Designing a minibinder against acyl-CoA thioesterase

The target was an acyl-CoA thioesterase from Burkholderiales.

Target sequence: MRLDIPEHKILVHELSMPIMWGDMDALGHVNNTVYFKYMEQARVTWIEAISGSVDGRDEGPVIANAFFNFYRPLVFPGDLVVKLYVADPGRTSIDTFVTIERSDEPGSPYAAGGATLVWVSSAEGRPVPLPEPIRALKGTPALPASDAPPALPGK

Starting binder sequence: DDFDELLDKIRQISFQIIYDEKTNKWDVEVDMVYDKDGELLPVQVKMSLDADDYKNFNEILNDALRKAIEAVEKGDGEEELVI

The predicted pose of the binder on its target:
């Protein structure tokens, strides 16, 4: 299971959202399990934007594995940005990765994580091929990692 | 409260989810790295979720981590130990 963000990756989506007061624990920090909700939200909005029919029938993504590394506590108030990356598209699976930043501190992640998604038929419980818009990513060259932040073109 | 303070000491969470067709359940293995006074301790939790429980995964995960940390702290005699 991968527990780090790869050097070769493609930025596919950004989601900005307010940091919600309800996400704070008693110490005034975002609860660590809530970061997985931020990653899920970015993933869902990305898939809806490119597929238009991700929830049309009985096929959809499930998480095979996920992780987060927590670098600095995220605190209310403010806005966060989830940057969503993809790597290694397979026939039925794809690796996704995220960084969590504050919008007023770009390039300085508070947390980073990822998830492996597998498309499955809910009726059969078996893996199915990735949707066409995601399969098309196989031909997109990844930018090499460097010490400088990557300047990936948005879609 | 005291438990939120303990959750804040988690440095890494990872999990794997495997669907078991024979039981129609999701088997989940959760691993975390817990910082106990500068010592990084691996902690593992295993769960089985009904298909209907998957939509509440974050709540179930949070409760499981809470219980796992409480057990580790209680097993240390409810005091910090140098190991």
């Amino acid at each position: 299971m991968r527990l780090d963000i790869p050097e070769h990756k493609i930025l596919v989506h950004e989601l900005s959202m307010p940091i919600m007061w309800g996400d704070m624990d008693a110490l005034g920090h975002v609860n660590n399990t809530v970061y997985f909700k931020y990653m899920e939200q970015a993933r869902v909005t990305w898939i809806e934007a490119i597929s238009g029919s991700v929830d049309g029938r009985d096929e959809g993504p499930v998480i095979a594995n996920a992780f987060f590394n927590f670098y600095r506590p995220l605190v209310f108030p403010g806005d966060l940005v989830v940057k969503l990356y993809v790597a290694d598209p397979g026939r039925t699976s794809i690796d996704t990765f995220v960084t969590i930043e504050r919008s007023d501190e770009p390039g300085s992640p508070y947390a980073a994580g990822g998830a492996t998604l597998v498309w499955v038929s809910s009726a059969e419980g078996r893996p199915v091929p990735l949707p066409e818009p995601i399969r098309a990513l196989k031909g997109t060259p990844a930018l090499p990692a460097s010490d400088a932040p990557p300047a990936l073109p948005g879609k | 409260d005291d438990f939120d303070e303990l959750l804040d000491k988690i440095r890494q969470i990872s999990f794997q989810i495997i669907y078991d067709e024979k039981t129609n359940k999701w088997d989940v293995e959760v691993d975390m790295v817990y910082d106990k006074d500068g010592e990084l301790l691996p902690v593992q939790v295993k769960m089985s979720l009904d298909a209907d429980d998957y939509k509440n995964f974050n709540e179930i995960l949070n409760d499981a981590l809470r219980k796992a940390i409480e057990a580790v702290e209680k097993g240390d005699g409810e005091e910090e130990l140098v190991i």

Every structure and effect on binding described here was estimated by computation, and none was measured.

The first variant put aspartate in place of Ser14, a residue in the binder's first strand that rested against target Phe67. The predicted outcome was a large loss of binding, and no reliable bound arrangement emerged. A charged carboxylate is costly to strip of water and probably suited this aromatic neighbor poorly. The starting sequence remained the working design, the one on which each new variant was built.

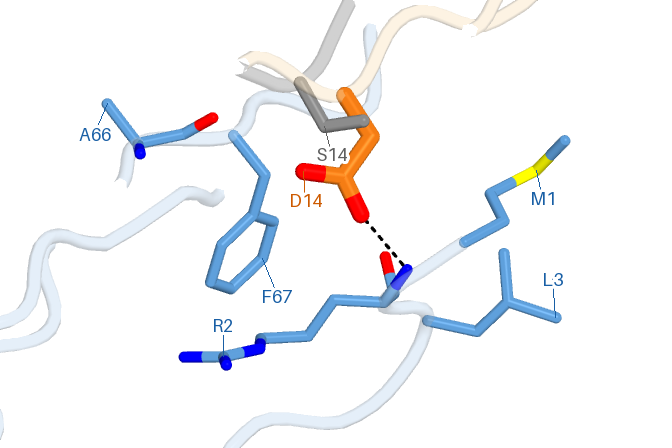
Aspartate in place of binder Ser14 near target Leu3 and Phe67, with the old side chain gray, the new one orange and target residues blue. These views use one predicted model apiece and draw its polar contacts as dashes; a bond that most other predictions lack is treated as absent in the text.

Next came lysine in place of binder Asp2, a loop residue with no stable target contact, and isoleucine in place of Leu7, a first-helix residue with a backbone hydrogen bond to target Asn32. With both applied, predicted binding stayed flat, and neither was kept. Lys2 found no steady partner, and Ile7 preserved the bond, as expected when an interaction uses the main chain.

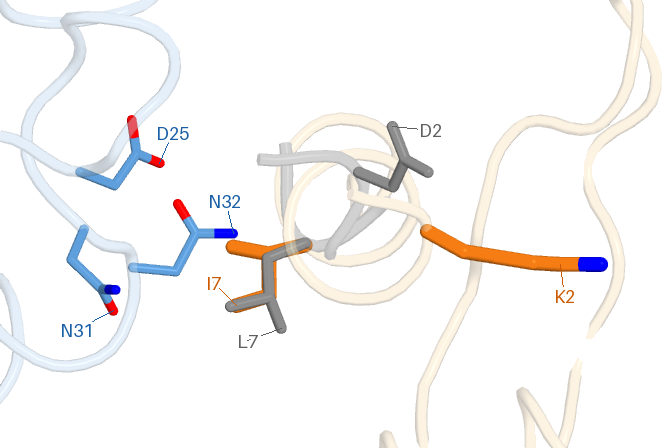
Isoleucine in place of binder Leu7 and lysine in place of Asp2, with target Asp25, Asn31 and Asn32.

Glycine was then tried in place of Gln16, in the binder's first strand, where the glutamine only grazed target Ala64 and Asn65. The predicted affinity rose, and Gly16 entered the working design. Glycine itself added no contact, but Leu65 in the binder's second helix now reached target Thr33 and Phe36. Removing a side chain that contributed little may have let the binder settle more snugly.

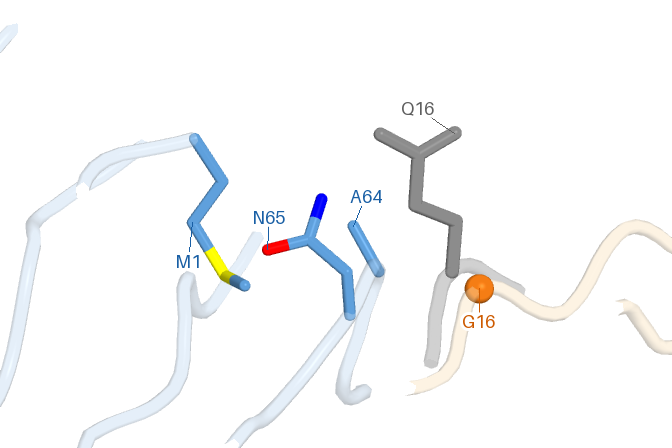
Glycine in place of binder Gln16, beside target Ala64 and Asn65.

The following variant had tyrosine in place of binder Ser14, next to target Phe67, and leucine in place of Phe15, which lay against target Phe36 and Ala66 and shared a backbone hydrogen bond with Ala66. Predicted binding was enhanced, and both were carried forward. Tyr14 spread across target Leu3, Asn65 and Phe67. Leu15 retained only the backbone bond, while binder Leu61 gained contact with Phe36. The broad tyrosine ring was a plausible source of the gain, although this variant could not separate the two substitutions.

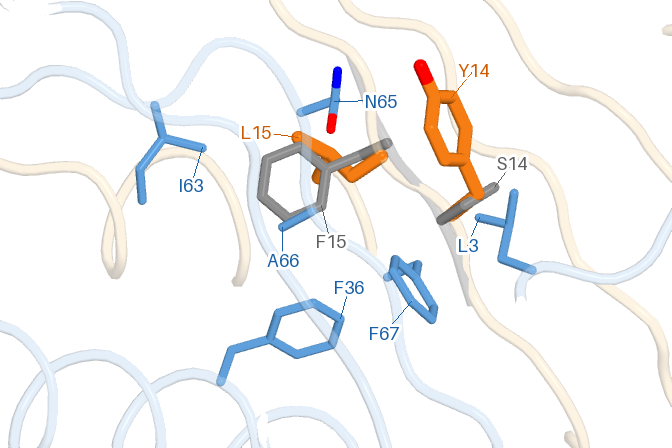
Tyrosine in place of binder Ser14 and leucine in place of Phe15, with target Leu3, Phe36, Asn65, Ala66 and Phe67.

Histidine in place of Asp8 altered a first-helix residue that touched target Leu27, hydrogen-bonded to His29 and sat near the like charge of Asp25. Under this substitution, modelled binding was essentially unaffected, so Asp8 stayed. The histidine hydrogen-bonded to both Asp25 and His29 and still touched Leu27, but binder Leu61 lost contact with target Phe36. Better-looking local chemistry apparently brought no net benefit.

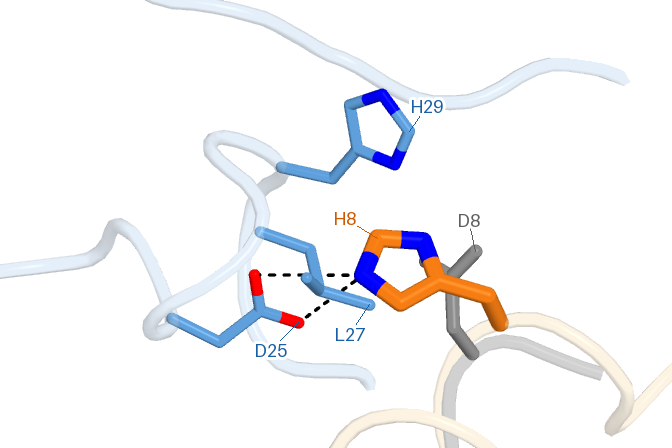
Histidine in place of binder Asp8, among target Asp25, Leu27 and His29.

Another variant combined phenylalanine in place of binder Asp4, which leaned on target Ala26 from the first helix, with proline in place of Asn58, which hydrogen-bonded to target Glu40 from the second. The outcome was a large predicted loss of binding, with no dependable placement of the binder, and both were discarded. Proline lacks the amide hydrogen that helices use and could not replace the bond to Glu40, but the bulky phenylalanine may also have contributed.

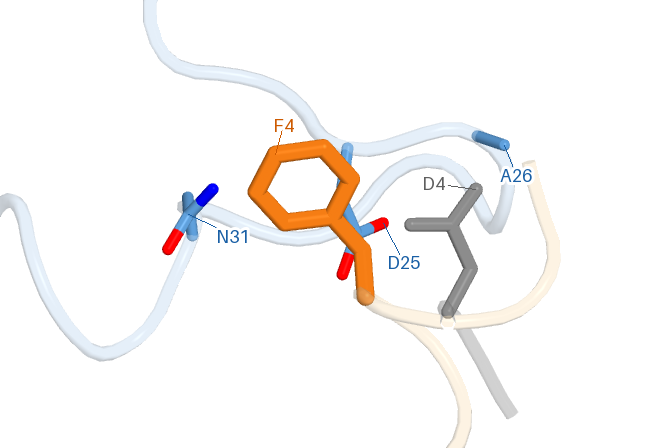
Phenylalanine in place of binder Asp4, overlaid on the earlier design's pose, near target Asp25, Ala26 and Asn31.

Alanine was next put in place of binder Asp8, the hydrogen-bond partner of target His29, along with glutamate in place of Gln12, a first-strand residue hydrogen-bonded to target Asn69. When these were applied, computed binding stayed level, and the working design was unchanged. Ala8 only skimmed target Asp25, Leu27 and Asn32, while Glu12 lay against Leu3. Both hydrogen bonds were gone, which suggested that they were dispensable or that relief of the repulsion with Asp25 offset their loss.

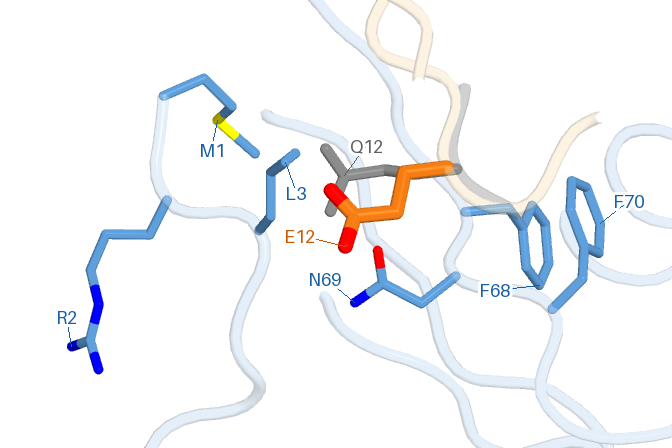
Glutamate in place of binder Gln12, near target Leu3 and Asn69.

Leucine in place of Glu5 changed a residue of the binder's first helix that had only marginal contact with target Leu27. With it introduced, the predicted affinity held steady, and it was not adopted. Leu5 came no more firmly into contact than the glutamate had. The position probably lay too far out for a hydrophobic side chain to bury useful surface.

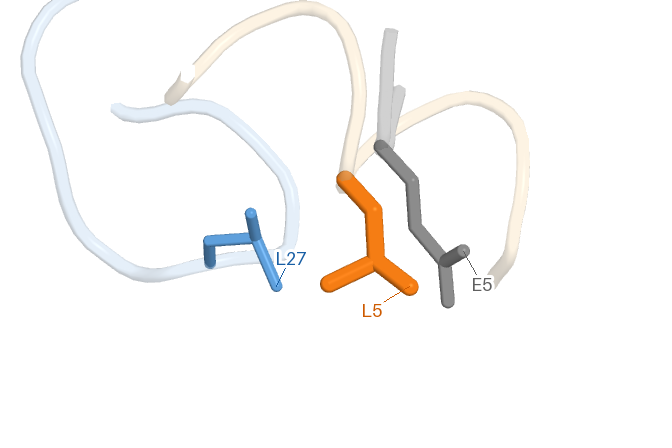
Leucine in place of binder Glu5, near target Leu27.

In the binder's second strand, lysine was tried in place of Asp31, which had no consistent contact with the target. Predicted binding was enhanced, and Lys31 joined the working design. The lysine lay against target Met1. Its greater reach may have helped, as may the change of charge on a strongly acidic binder.

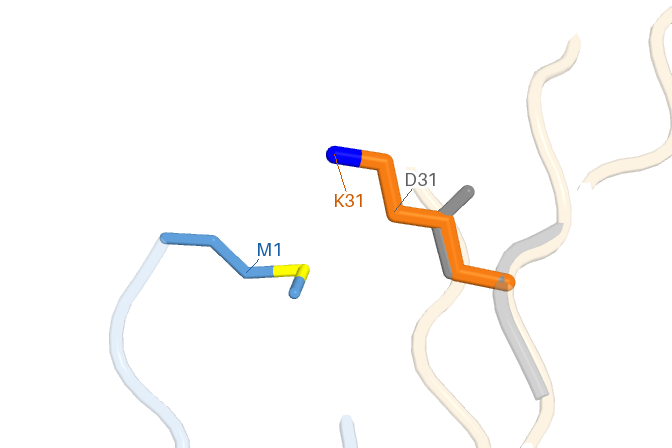
Lysine in place of binder Asp31, with target Met1.

The next variant carried tryptophan in place of binder Ile10, a loop residue that touched target Phe70 and made a backbone hydrogen bond to Asn32, and methionine in place of Phe57, which met target Ile63 from the second helix. Under this pair, predicted binding was much worse, and both were dropped. Met57 still met Ile63, but Trp10 only brushed Asn32 and Phe70, without the hydrogen bond. The indole may have been too large for the site, though losing the ring at position 57 could also have mattered.

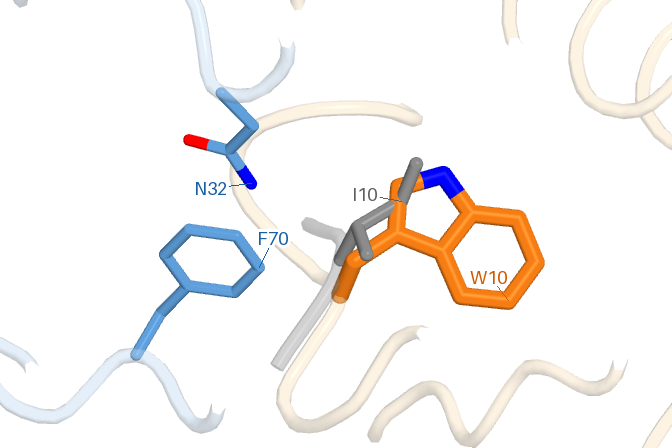
Tryptophan in place of binder Ile10, near target Asn32 and Phe70.

Leucine was then put in place of binder Lys31, the neighbor of target Met1. The predicted outcome was a loss of binding, so lysine was retained. Leu31 also touched Met1, and the contacts alone did not explain the difference. Since lysine outperformed both aspartate and leucine, its positive charge or its length probably mattered more than simple hydrophobic contact.

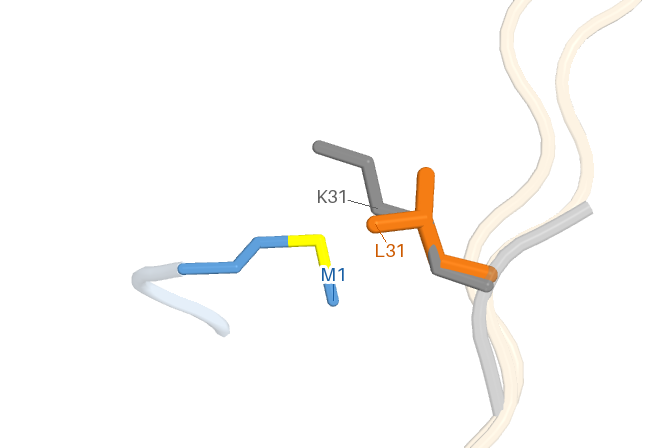
Leucine in place of binder Lys31, with target Met1.

Methionine in place of binder Asp4, which touched target Ala26, was paired with tryptophan in place of Gly16, which lay at the fringe of target Ala64 and Asn65. With these applied, modelled binding went down sharply, and neither was kept. Trp16 pressed against Asn65, Met4 met target Asn31, and the binder shifted, its Leu65 leaving target Thr33 and Phe36. Crowding at position 16 would fit the earlier benefit of glycine, but an effect of Met4 could not be excluded.

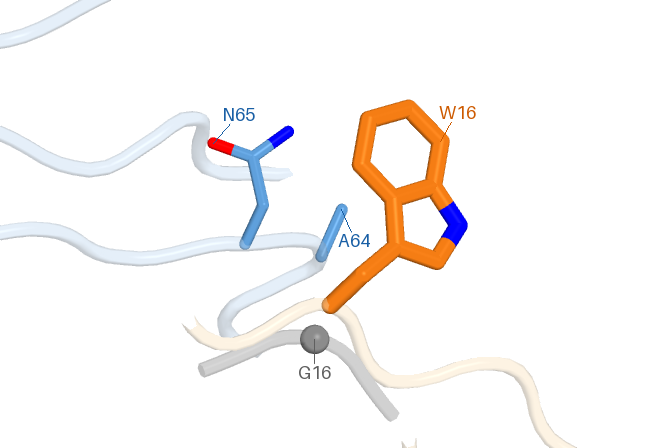
Tryptophan in place of binder Gly16, beside target Ala64 and Asn65.

Tyrosine in place of Asn62 changed a second-helix residue in light contact with target Thr33 and Lys37. With it introduced, the predicted affinity fell, and Asn62 stayed. Despite its size, the tyrosine merely grazed Thr33, and binder Leu65 lost its contacts with target Thr33 and Phe36. The ring may have disturbed the seating of the helix while offering little of its own.

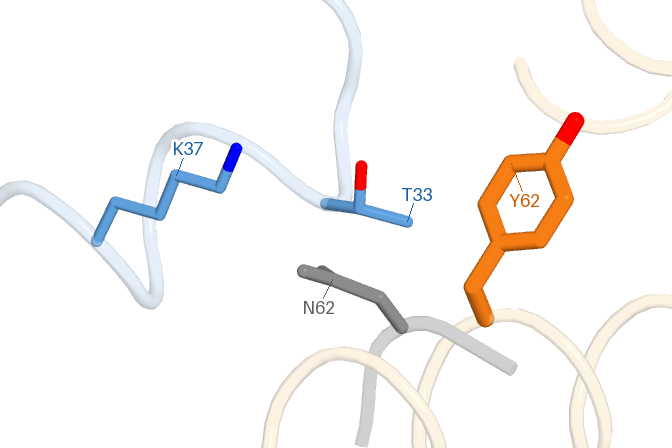
Tyrosine in place of binder Asn62, near target Thr33 and Lys37.

Leucine was next tried in place of binder Tyr14, which by then covered target Met1, Leu3, Asn65 and Phe67. Predicted binding was greatly diminished, and the substitution was set aside. Leu14 kept Met1, Leu3 and Phe67 but no longer reached Asn65. Because this was a single substitution, it showed the tyrosine's importance in the modelled interface, and it suggested that hydrophobicity could not replace a long, flat ring.

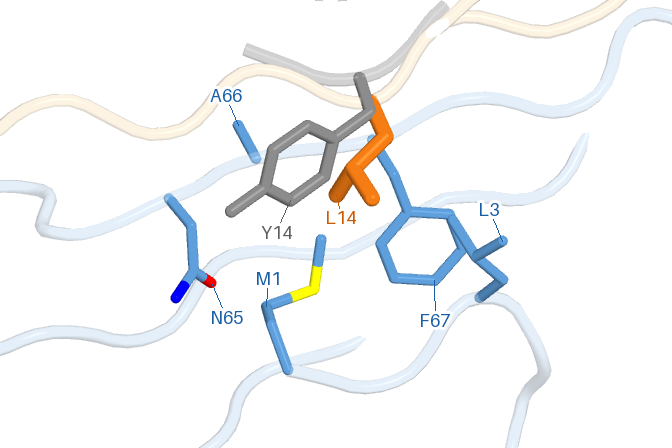
Leucine in place of binder Tyr14, with target Met1, Leu3, Asn65 and Phe67.

Phenylalanine in place of Ile17 altered a first-strand residue whose backbone hydrogen-bonded to that of target Ala64. Under this substitution, computed binding was about the same, so isoleucine remained. Phe17 preserved the bond and added contact with target Ile63 and Ala64, while binder Leu15 reached target Phe36. The extra contacts brought no evident gain, perhaps because this position served mainly through its backbone.

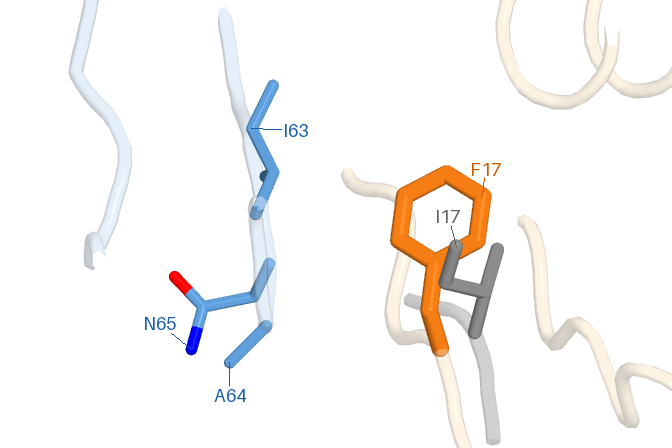
Phenylalanine in place of binder Ile17, near target Ile63 and Ala64.

Arginine was then put in place of binder Tyr14, the ring lying over target Met1, Leu3, Asn65 and Phe67. The outcome was a large predicted loss of binding, and tyrosine was kept. Arg14 touched Leu3 and Phe67 but lost Met1 and Asn65. Like leucine, it failed to cover the whole patch, and its charge was probably unwelcome on this largely nonpolar surface.

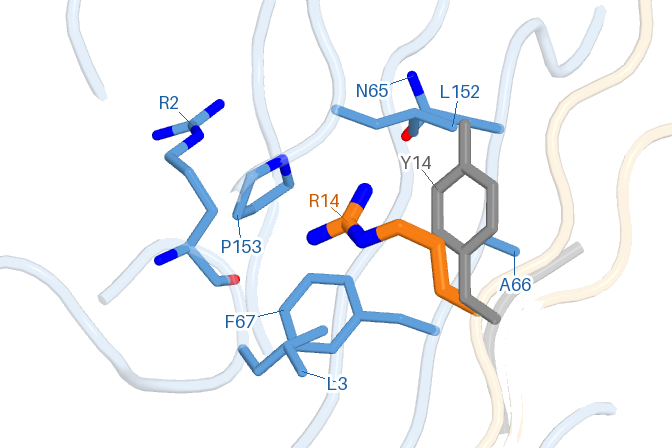
Arginine in place of binder Tyr14, with target Arg2, Leu3, Asn65 and Phe67.

Alanine in place of binder Ile10 changed the loop residue that touched target Phe70 and made a backbone hydrogen bond to Asn32. When it was applied, predicted binding went up, and Ala10 entered the working design. The alanine made only faint contact with either residue. Binder Leu7 gained target Thr33, while Asp4 and Leu65 lost contacts, so the contacts did not readily explain the gain. A small side chain may have eased the loop's fit, consistent with the poor result of the variant containing Trp10.

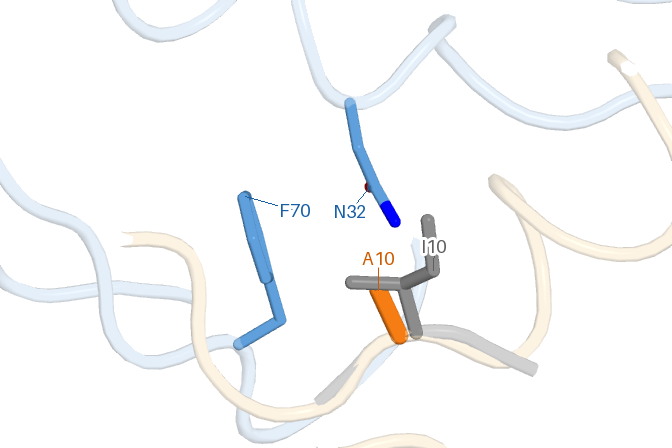
Alanine in place of binder Ile10, near target Asn32 and Phe70.

A further variant had arginine in place of binder Gln12, hydrogen-bonded to target Asn69, and phenylalanine in place of Ile17, paired through its backbone with target Ala64. With both introduced, the predicted affinity fell, and neither was adopted. Both hydrogen bonds survived and Phe17 touched target Ile63, leaving no obvious cause. Phe17 alone had been neutral, which pointed toward Arg12, although that comparison predated Ala10.

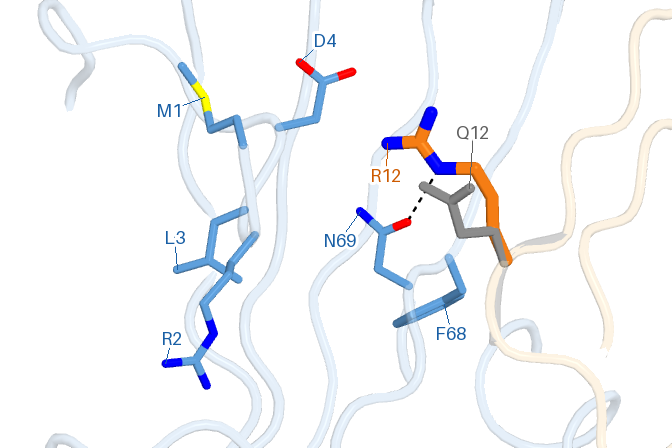
Arginine in place of binder Gln12, near target Arg2 and Asn69.

Phenylalanine was also tried in place of Ile13, a residue of the binder's first strand that nestled against target Phe36 and Phe70 and shared a backbone hydrogen bond with Phe68. Predicted binding was greatly diminished, no trustworthy complex was obtained, and isoleucine was retained. The larger, rigid ring probably did not fit among the target's aromatic residues and may have disrupted the strand pairing.

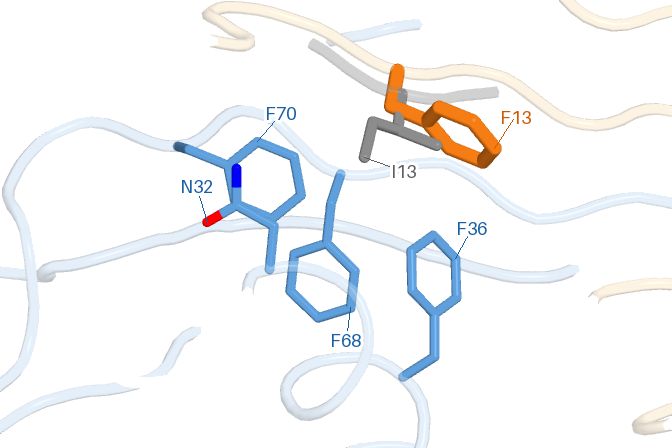
Phenylalanine in place of binder Ile13, among target Phe36, Phe68 and Phe70.

The best design overall carried Ala10, Tyr14, Leu15, Gly16 and Lys31. It was predicted to bind far better than the starting design, and its interface was modelled with confidence.

Final binder sequence: DDFDELLDKARQIYLGIIYDEKTNKWDVEVKMVYDKDGELLPVQVKMSLDADDYKNFNEILNDALRKAIEAVEKGDGEEELVI

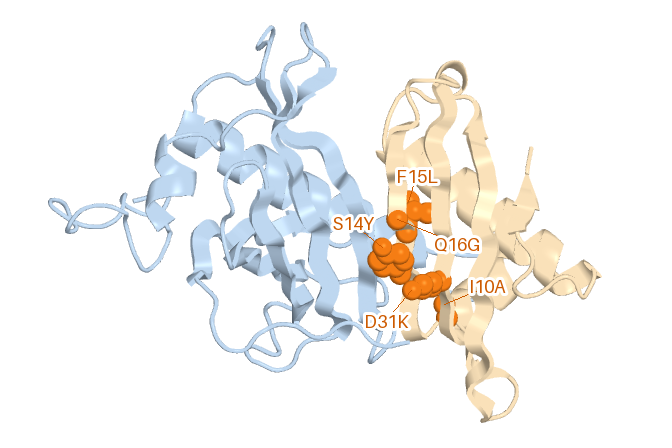
The whole final complex, with the target pale blue, the binder pale orange and side chains that differ from the start as orange spheres.

The predictions favored a binder that laid a strand alongside the target's, with backbone hydrogen bonds from binder positions 11, 13, 15 and 17 to target Phe70, Phe68, Ala66 and Ala64. Along that strand they favored isoleucine at 13, against target Phe36 and Phe70, and tyrosine at 14, across Met1, Leu3, Asn65 and Phe67. They also preferred alanine at 10, glycine at 16 and lysine at 31, with leucine accepted at 15. The helices completed the modelled interface: binder Leu7 met target Asn32 and Thr33, Asp8 met Leu27 and His29, and Phe57, Asn58, Leu61 and Asn62 met Ile63, Lys37, Phe36 and Thr33, respectively.

Changes tried at binder positions 2, 5, 7 and 8 made little predicted difference. The predictions disfavored phenylalanine at 13, aspartate, leucine or arginine at 14, leucine at 31 and tyrosine at 62. Tryptophan at 10 or 16, proline at 58 and arginine at 12 were suspect too, though each was tested only alongside another substitution. On this target, the predictions favored a broad ring at position 14 and little bulk at 10 and 16.